User: The target is a Rieske domain-containing protein from Pseudomonadales, possibly just one domain of it. Where does this minibinder sit on it?

Target: MFVPLERLLNLEEGYRQRFLIKGLPIVLMVIEGKHILFEDRCPHQGASLFQGALTSDSIRCPRHGFEFDVHTGKAVNANCPELKLLNPAYERDRIGIDL

Starting binder: MSLADRLRKIYPNGRVILFLDRNDRPRVVISEPGKVGLMLTAKQSAEVIRELGLDPDRMQSVPLN

Backbone model:
Amino acid sequence: MFVPLERLLNLEEGYRQRFLIKGLPIVLMVIEGKHILFEDRCPHQGASLFQGALTSDSIRCPRHGFEFDVHTGKAVNANCPELKLLNPAYERDRIGIDL
Amino acid sequence: MSLADRLRKIYPNGRVILFLDRNDRPRVVISEPGKVGLMLTAKQSAEVIRELGLDPDRMQSVPLN
């Protein structure tokens, strides 16, 4: 089942928005034209990454400073489980997820 | 090598999604199951639209092939 998140015309470089879909917190970002989608739970202790600083291709968890590559999900500066990346789906003029 | 040909190498099962942006310019997203979607610039979008012979004023989704 397709669950829409956003209209494509609203997706500009630097876009960042948080969504709550059936209890699952999700962040959608646009970086260098790429539509990045991940579960908004830091793998370390579950903190939200939405307010985290973005440097190049990594987002930094504001609680303990763990950094995660947004393209691979891998922790950059720690031995930590990976960020849970999600695959976007597209229908008509919208980006979303298939549940 | 054309832009469409380069994109086909990266997205062998890709689709072209054509839409109009806030400025009514035709834009393209390249999508493929299991991969991050890529929104092209207006210039890149125009090049792909021309290479594929698409109508720039019609929202559509077609195989990139």
């Amino acid at each position: 089942m397709f669950v829409p998140l956003e209209r494509l015309l609203n997706l500009e470089e630097g876009y960042r928005q948080r969504f709550l879909i059936k209890g699952l917190p999700i962040v959608l970002m646009v970086i260098e034209g790429k539509h990045i989608l991940f579960e908004d739970r830091c793998p370390h202790q579950g903190a939200s990454l939405f307010q985290g600083a973005l440097t190049s291709d990594s987002i930094r968890c504001p609680r303990h400073g763990f950094e995660f590559d947004v393209h691979t999900g891998k922790a950059v500066n720690a031995n930590c489980p990976e960020l849970k990346l999600l695959n976007p789906a597209y229908e008509r003029d919208r980006i979303g997820i298939d549940l | 090598m054309s832009l469409a040909d380069r994109l086909r190498k990266i997205y062998p099962n890709g689709r072209v999604i054509l839409f109009l942006d806030r400025n009514d310019r035709p834009r393209v997203v390249i999508s493929e199951p299991g991969k991050v979607g890529l929104m092209l610039t207006a210039k890149q979008s125009a090049e792909v639209i021309r290479e594929l012979g698409l109508d720039p004023d019609r929202m559509q989704s077609v195989p990139l092939n």

Reply: The site spans the target's helical Leu8, Leu9 and Asn10, its strand residues Lys34, His35, Ile36 and Tyr90, and nearby loops. The structures and binding outcomes here all come from prediction, with nothing measured. Each step makes one binder mutation in the best design so far, called the reference, and is judged against it.

User: What does L38H do?

Reply: The binder's Leu38 lies in a loop, against the target's Gly33 and Lys34. With histidine there, predicted affinity is lower. His38 touches the same two residues, so the contacts alone do not explain the drop.

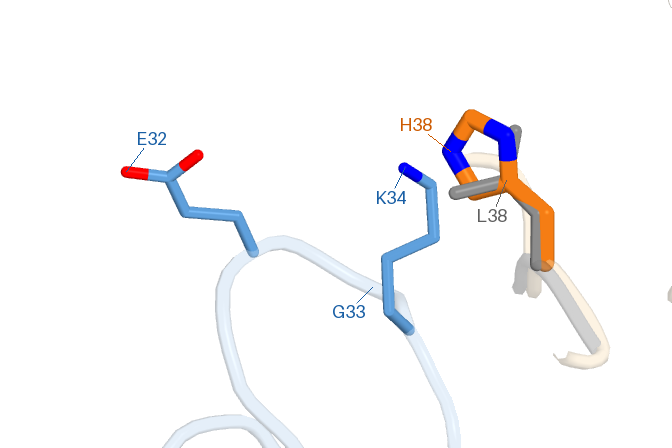
L38H beside the target's Glu32, Gly33 and Lys34, with the old side chain gray, the new one orange and target residues blue. These views use one predicted model apiece and draw its polar contacts as dashes; the description keeps to bonds found in a majority of the models.

User: And V36I, in the same loop?

Reply: The binder's Val36 touches the target's Lys34, His35 and Ile36. Isoleucine is favored by the calculation, and this design becomes the reference. The new side chain still meets the target's Lys34 and Ile36 but trades His35 for His71. Its extra carbon probably helps it reach that neighboring target loop.

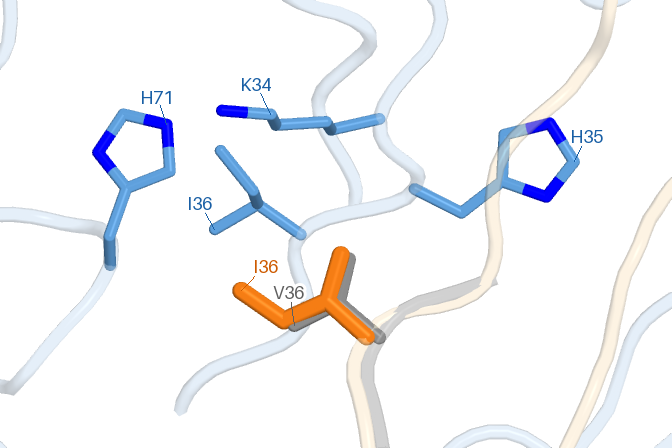
V36I with the target's Lys34, His35, Ile36 and His71.

User: What about M59N?

Reply: Met59, in a loop near the binder's end, rests against the target's Arg92 and Asp93. The mutant is predicted to bind worse, so methionine stays. Asn59 makes no lasting contact with the target. Although a polar group might seem suited to charged neighbors, asparagine is probably too short to reach them.

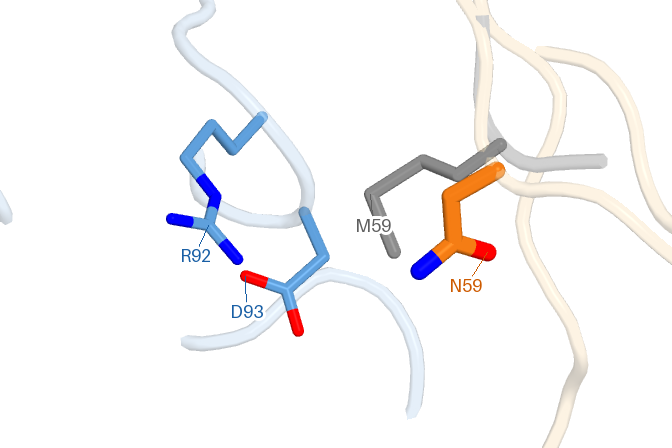
M59N with the target's Arg92 and Asp93.

User: How does L38D fare?

Reply: In the current reference, the binder's Leu38 leans on the target's Gly33. The calculation disfavors aspartate. Asp38 shifts to the target's Lys34 and forms a salt bridge with it. An exposed charge pair competes with water, so it may not repay the loss of leucine's nonpolar packing.

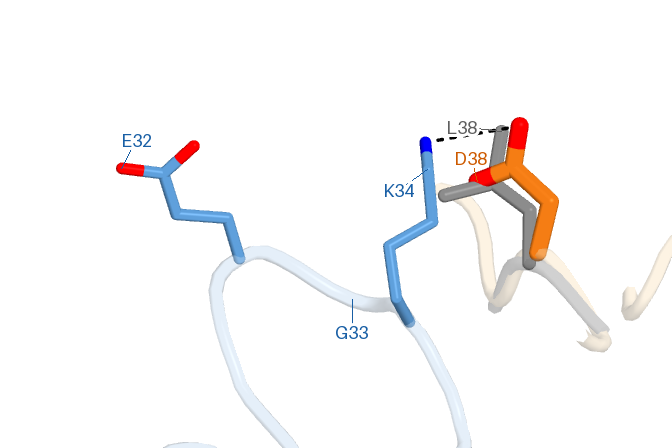
L38D near the target's Glu32, Gly33 and Lys34.

User: What happens with I36E?

Reply: The binder's Ile36 contacts the target's Lys34, Ile36 and His71. Predicted affinity is higher with glutamate, which is carried forward. Glu36 keeps those contacts and adds a hydrogen bond to His71. Elsewhere, the binder's Arg22 gains contact with the target's Leu9, and its Met39 with the target's Leu8. Glutamate likely fits because its carbon stem can pack while its tip pairs with the histidine.

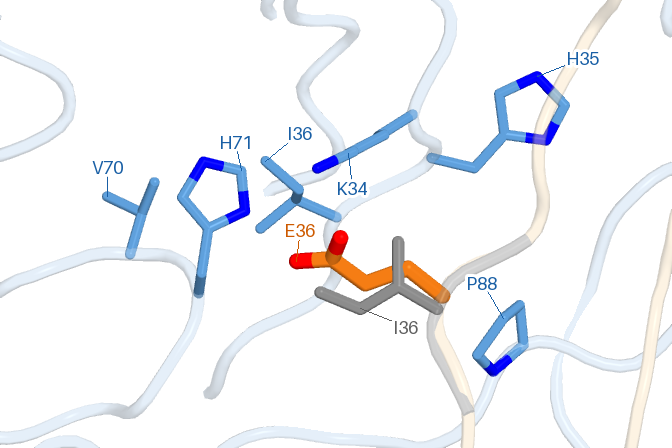
I36E among the target's Lys34, His35, Ile36, Val70, His71 and Pro88.

User: And next door, G37V?

Reply: The binder's loop residue Gly37 makes a backbone-to-backbone hydrogen bond with the target's His35. The valine mutant is predicted to bind far worse, and it cannot be placed reliably on the target. With the two backbones so close, there is probably no room for a branched side chain.

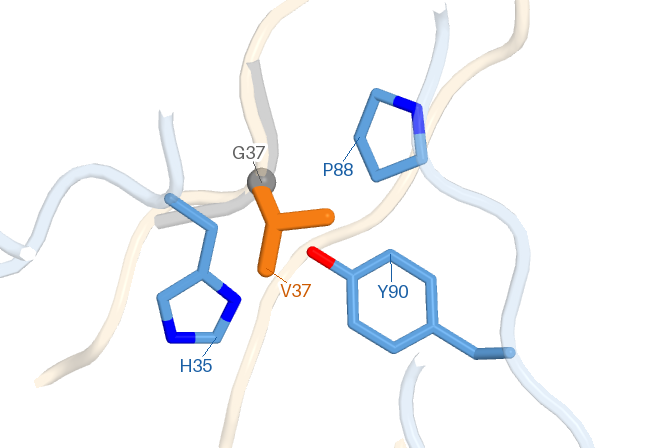
G37V laid onto the reference's pose, with the target's His35, Pro88 and Tyr90.

User: How about G37Q?

Reply: This replaces the same glycine, bonded to the target's His35, with a flexible polar residue. Predicted affinity is far lower, and no dependable binding arrangement emerges. Flexibility apparently does not make up for the added bulk.

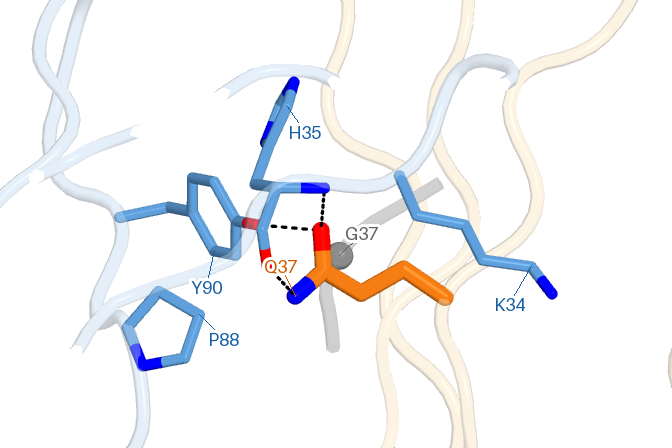
G37Q with the target's Lys34, His35, Pro88 and Tyr90.

User: What does G37S give?

Reply: It adds a small side chain where Gly37 meets the backbone of the target's His35. Serine is disfavored by the calculation. Ser37 keeps the backbone bond, touches the target's His35 and Tyr90, and hydrogen-bonds to Tyr90. The binder's Glu36 gains a salt bridge to the target's Lys34 but leaves the target's Ile36, while the binder's Val29 and Met39 both lose the target's Leu8. Making room for serine seems to disturb the surrounding packing.

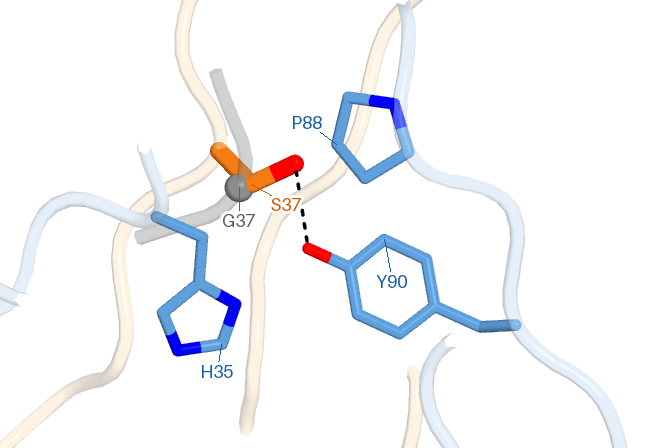
G37S with the target's His35, Pro88 and Tyr90.

User: And G37Y?

Reply: An aromatic residue takes the place of the glycine paired with the target's His35. The calculation strongly disfavors it and finds no trustworthy pose. Crowding is again the likely cause, and Gly37 stays.

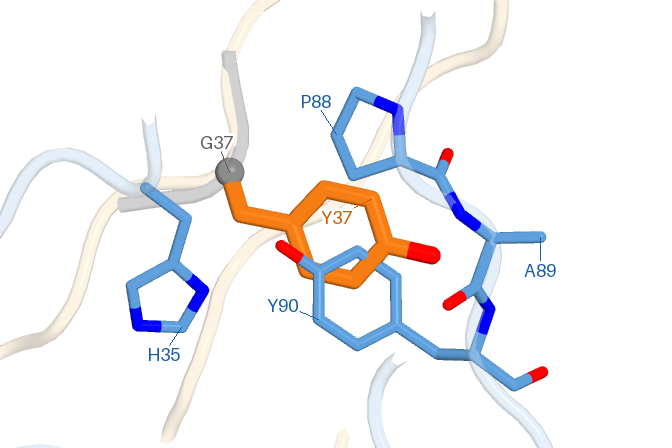
G37Y laid onto the reference's pose, with the target's His35, Pro88, Ala89 and Tyr90.

User: What about M39T, farther along that loop?

Reply: The binder's Met39 lies against the target's Leu8, Leu11 and His35, and its backbone bonds to that of the target's Gly33. The threonine mutant is predicted to bind better and becomes the reference. Thr39 keeps the backbone bond and exchanges the packing for a hydrogen bond to His35. The binder's Gly37 also gains a backbone hydrogen bond to the target's Tyr90. Against that, the binder's Arg22 loses a hydrogen bond to the target's Leu9 backbone, and its Glu36 loses touch with the target's Ile36. A compact polar residue may let the loop settle into a better hydrogen-bonding position.

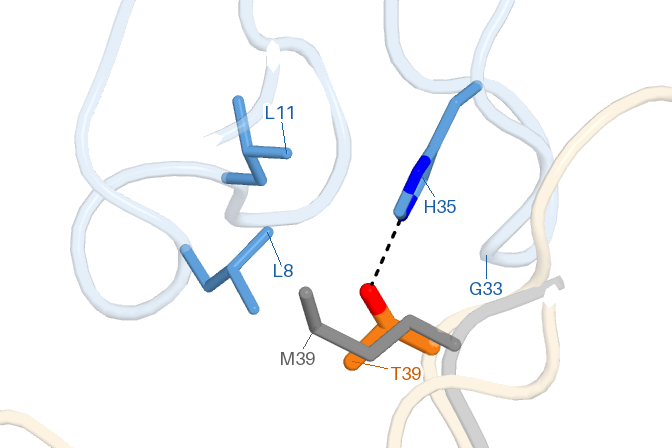
M39T with the target's Leu8, Leu11, Gly33 and His35.

User: How does F19L turn out?

Reply: Phe19, on the binder's first strand, covers the target's Leu8 and Leu9. Predicted affinity is lower with leucine. Leu19 touches both, plus the target's Asp93, and the binder's Ile17, Arg27 and Thr39 pick up contacts. However, the binder's Arg22 loses its hydrogen bond to the target's Asn10 and its salt bridge to the target's Glu12, and the binder's Val29 leaves the target's Tyr90. The ring may hold the binder at an angle that suits these neighbors.

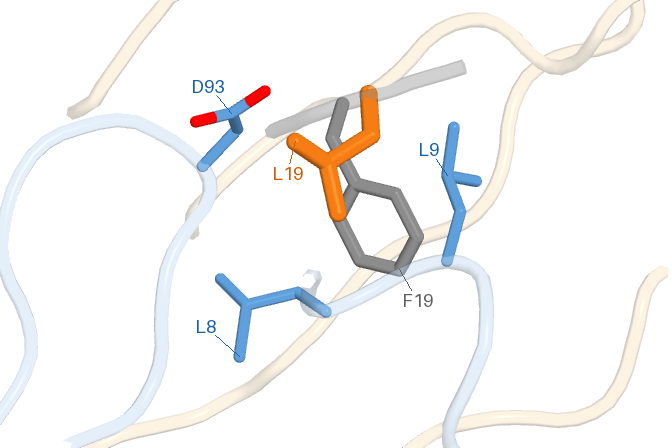
F19L with the target's Leu8, Leu9 and Asp93.

User: And T39W?

Reply: The binder's Thr39 hydrogen-bonds to the target's His35 and, backbone to backbone, to its Gly33. With tryptophan, the design is predicted to bind far worse, and its placement becomes uncertain. Flexible methionine could be accommodated here, but a broad, rigid ring system probably cannot.

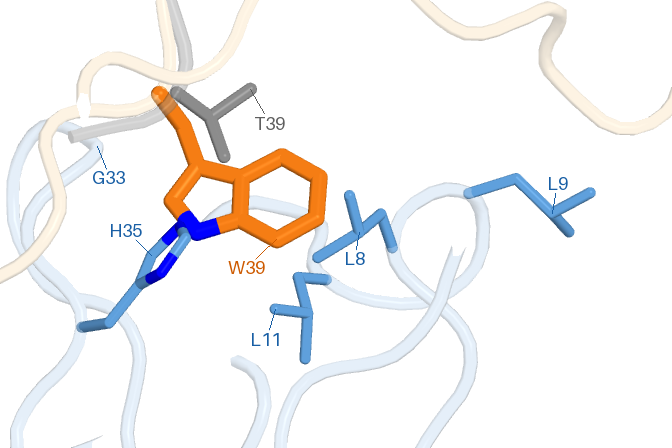
T39W laid onto the reference's pose, with the target's Leu8, Leu9, Leu11, Gly33 and His35.

User: What does I17V change?

Reply: Ile17, on the binder's first strand, sits against the target's Tyr90. The calculation disfavors valine. Val17 only grazes the target's Leu8 and Arg92, although the binder's Met59 gains contact with Arg92. Being a carbon shorter probably costs it the packing on the tyrosine.

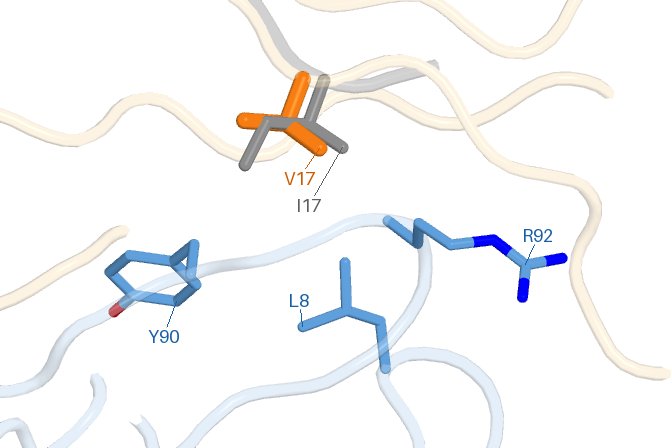
I17V with the target's Leu8, Tyr90 and Arg92.

User: How about F19I?

Reply: This swaps out the binder's ring lying over the target's Leu8 and Leu9. Predicted affinity is far lower. Ile19 still touches both leucines, and the binder's Ile17 gains Leu8, but Val29, on the binder's second strand, loses the target's His35 and Tyr90. As with leucine, the cost seems to fall on neighboring contacts, and branching close to the backbone may make it greater.

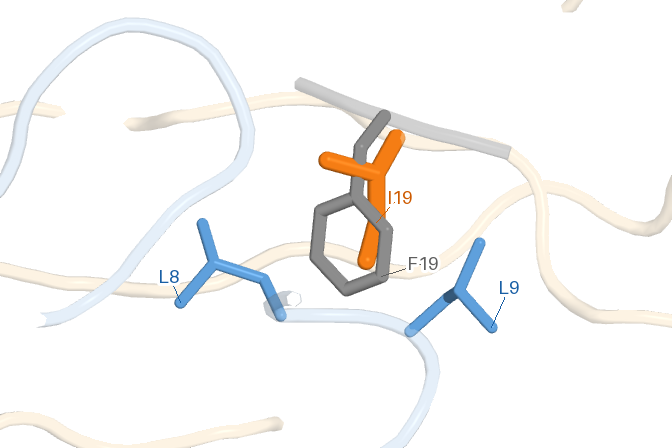
F19I with the target's Leu8 and Leu9.

User: And T39A?

Reply: The binder's Thr39 bonds to the target's Gly33 backbone and His35. The alanine mutant is predicted to bind worse. Ala39 keeps the backbone bond and nestles against Gly33, and the binder's Glu36 regains the target's Ile36. But the hydrogen bond to His35 is gone, as is the one from the binder's Gly37 to the target's Tyr90. This suggests that threonine's hydroxyl matters as well as its modest size.

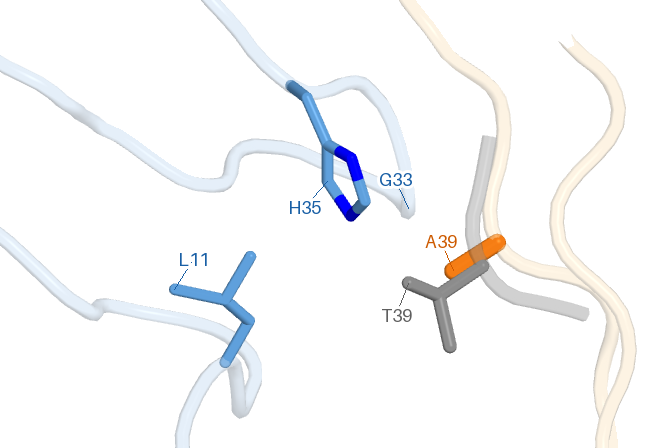
T39A with the target's Leu11, Gly33 and His35.

User: What does G37S do now that the binder has Thr39?

Reply: The binder's Gly37 now bonds through its backbone to the target's His35 and Tyr90. In this setting, serine is strongly disfavored by the calculation. Ser37 touches and hydrogen-bonds to both, as it did before, so the contacts do not explain the larger penalty. Possibly serine has less to offer once glycine already engages Tyr90.

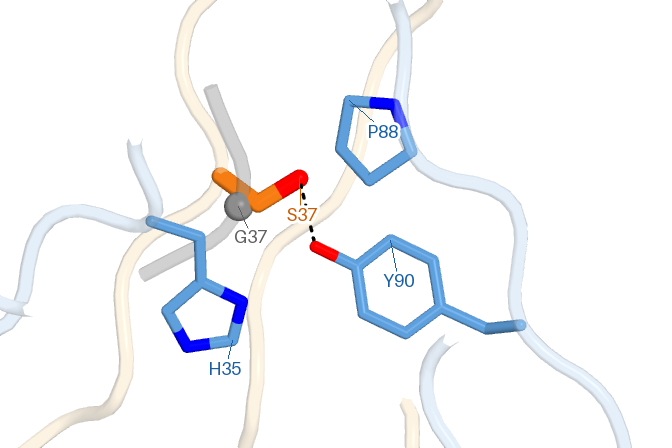
G37S beside the target's His35, Pro88 and Tyr90.

User: Which design comes out best overall?

Reply: The one carrying V36E, reached by way of isoleucine, and M39T. It is predicted to bind far better than the starting binder, and its interface is modelled with confidence.

Final binder: MSLADRLRKIYPNGRVILFLDRNDRPRVVISEPGKEGLTLTAKQSAEVIRELGLDPDRMQSVPLN

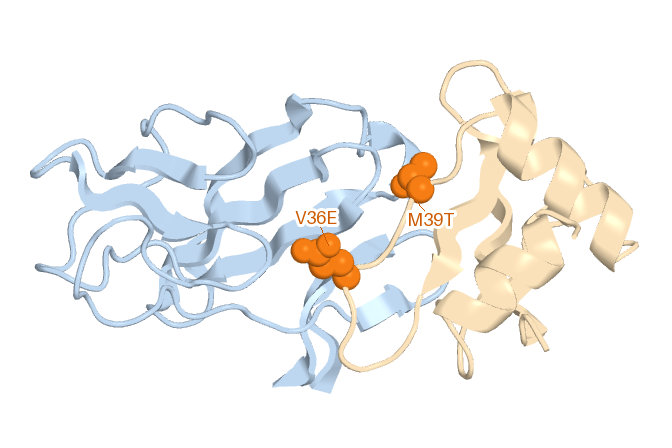
The final complex, with the target pale blue, the binder pale orange and the side chains that differ from the start as orange spheres.

User: So what does this target want from a binder?

Reply: The predictions favor a binder loop that pairs its backbone with the target's Gly33 and His35. In that loop, position 36 does best with glutamate, which both packs and hydrogen-bonds to the target's His71. Position 37 calls for glycine, position 38 prefers nonpolar leucine to histidine or aspartate, and position 39 suits threonine, compact and able to bond to the target's His35.

On the binder's strands, the predictions favor well-fitted hydrophobic side chains: aromatic Phe19 over the target's Leu8 and Leu9, and Ile17 against the target's Tyr90. The binder's long Met59 reaches the target's Asp93. The binder's Val29 and Ser31 also touch Tyr90, and its Arg22 pairs with the target's Asn10 and Glu12, though no step tests those binder positions.

The calculations argue most strongly against a side chain at binder position 37, tryptophan at 39 and isoleucine at 19, and also against shortening 17 or 59. An added salt bridge or hydrogen bond does not by itself raise predicted affinity, so judge each alongside what its neighbors gain or lose.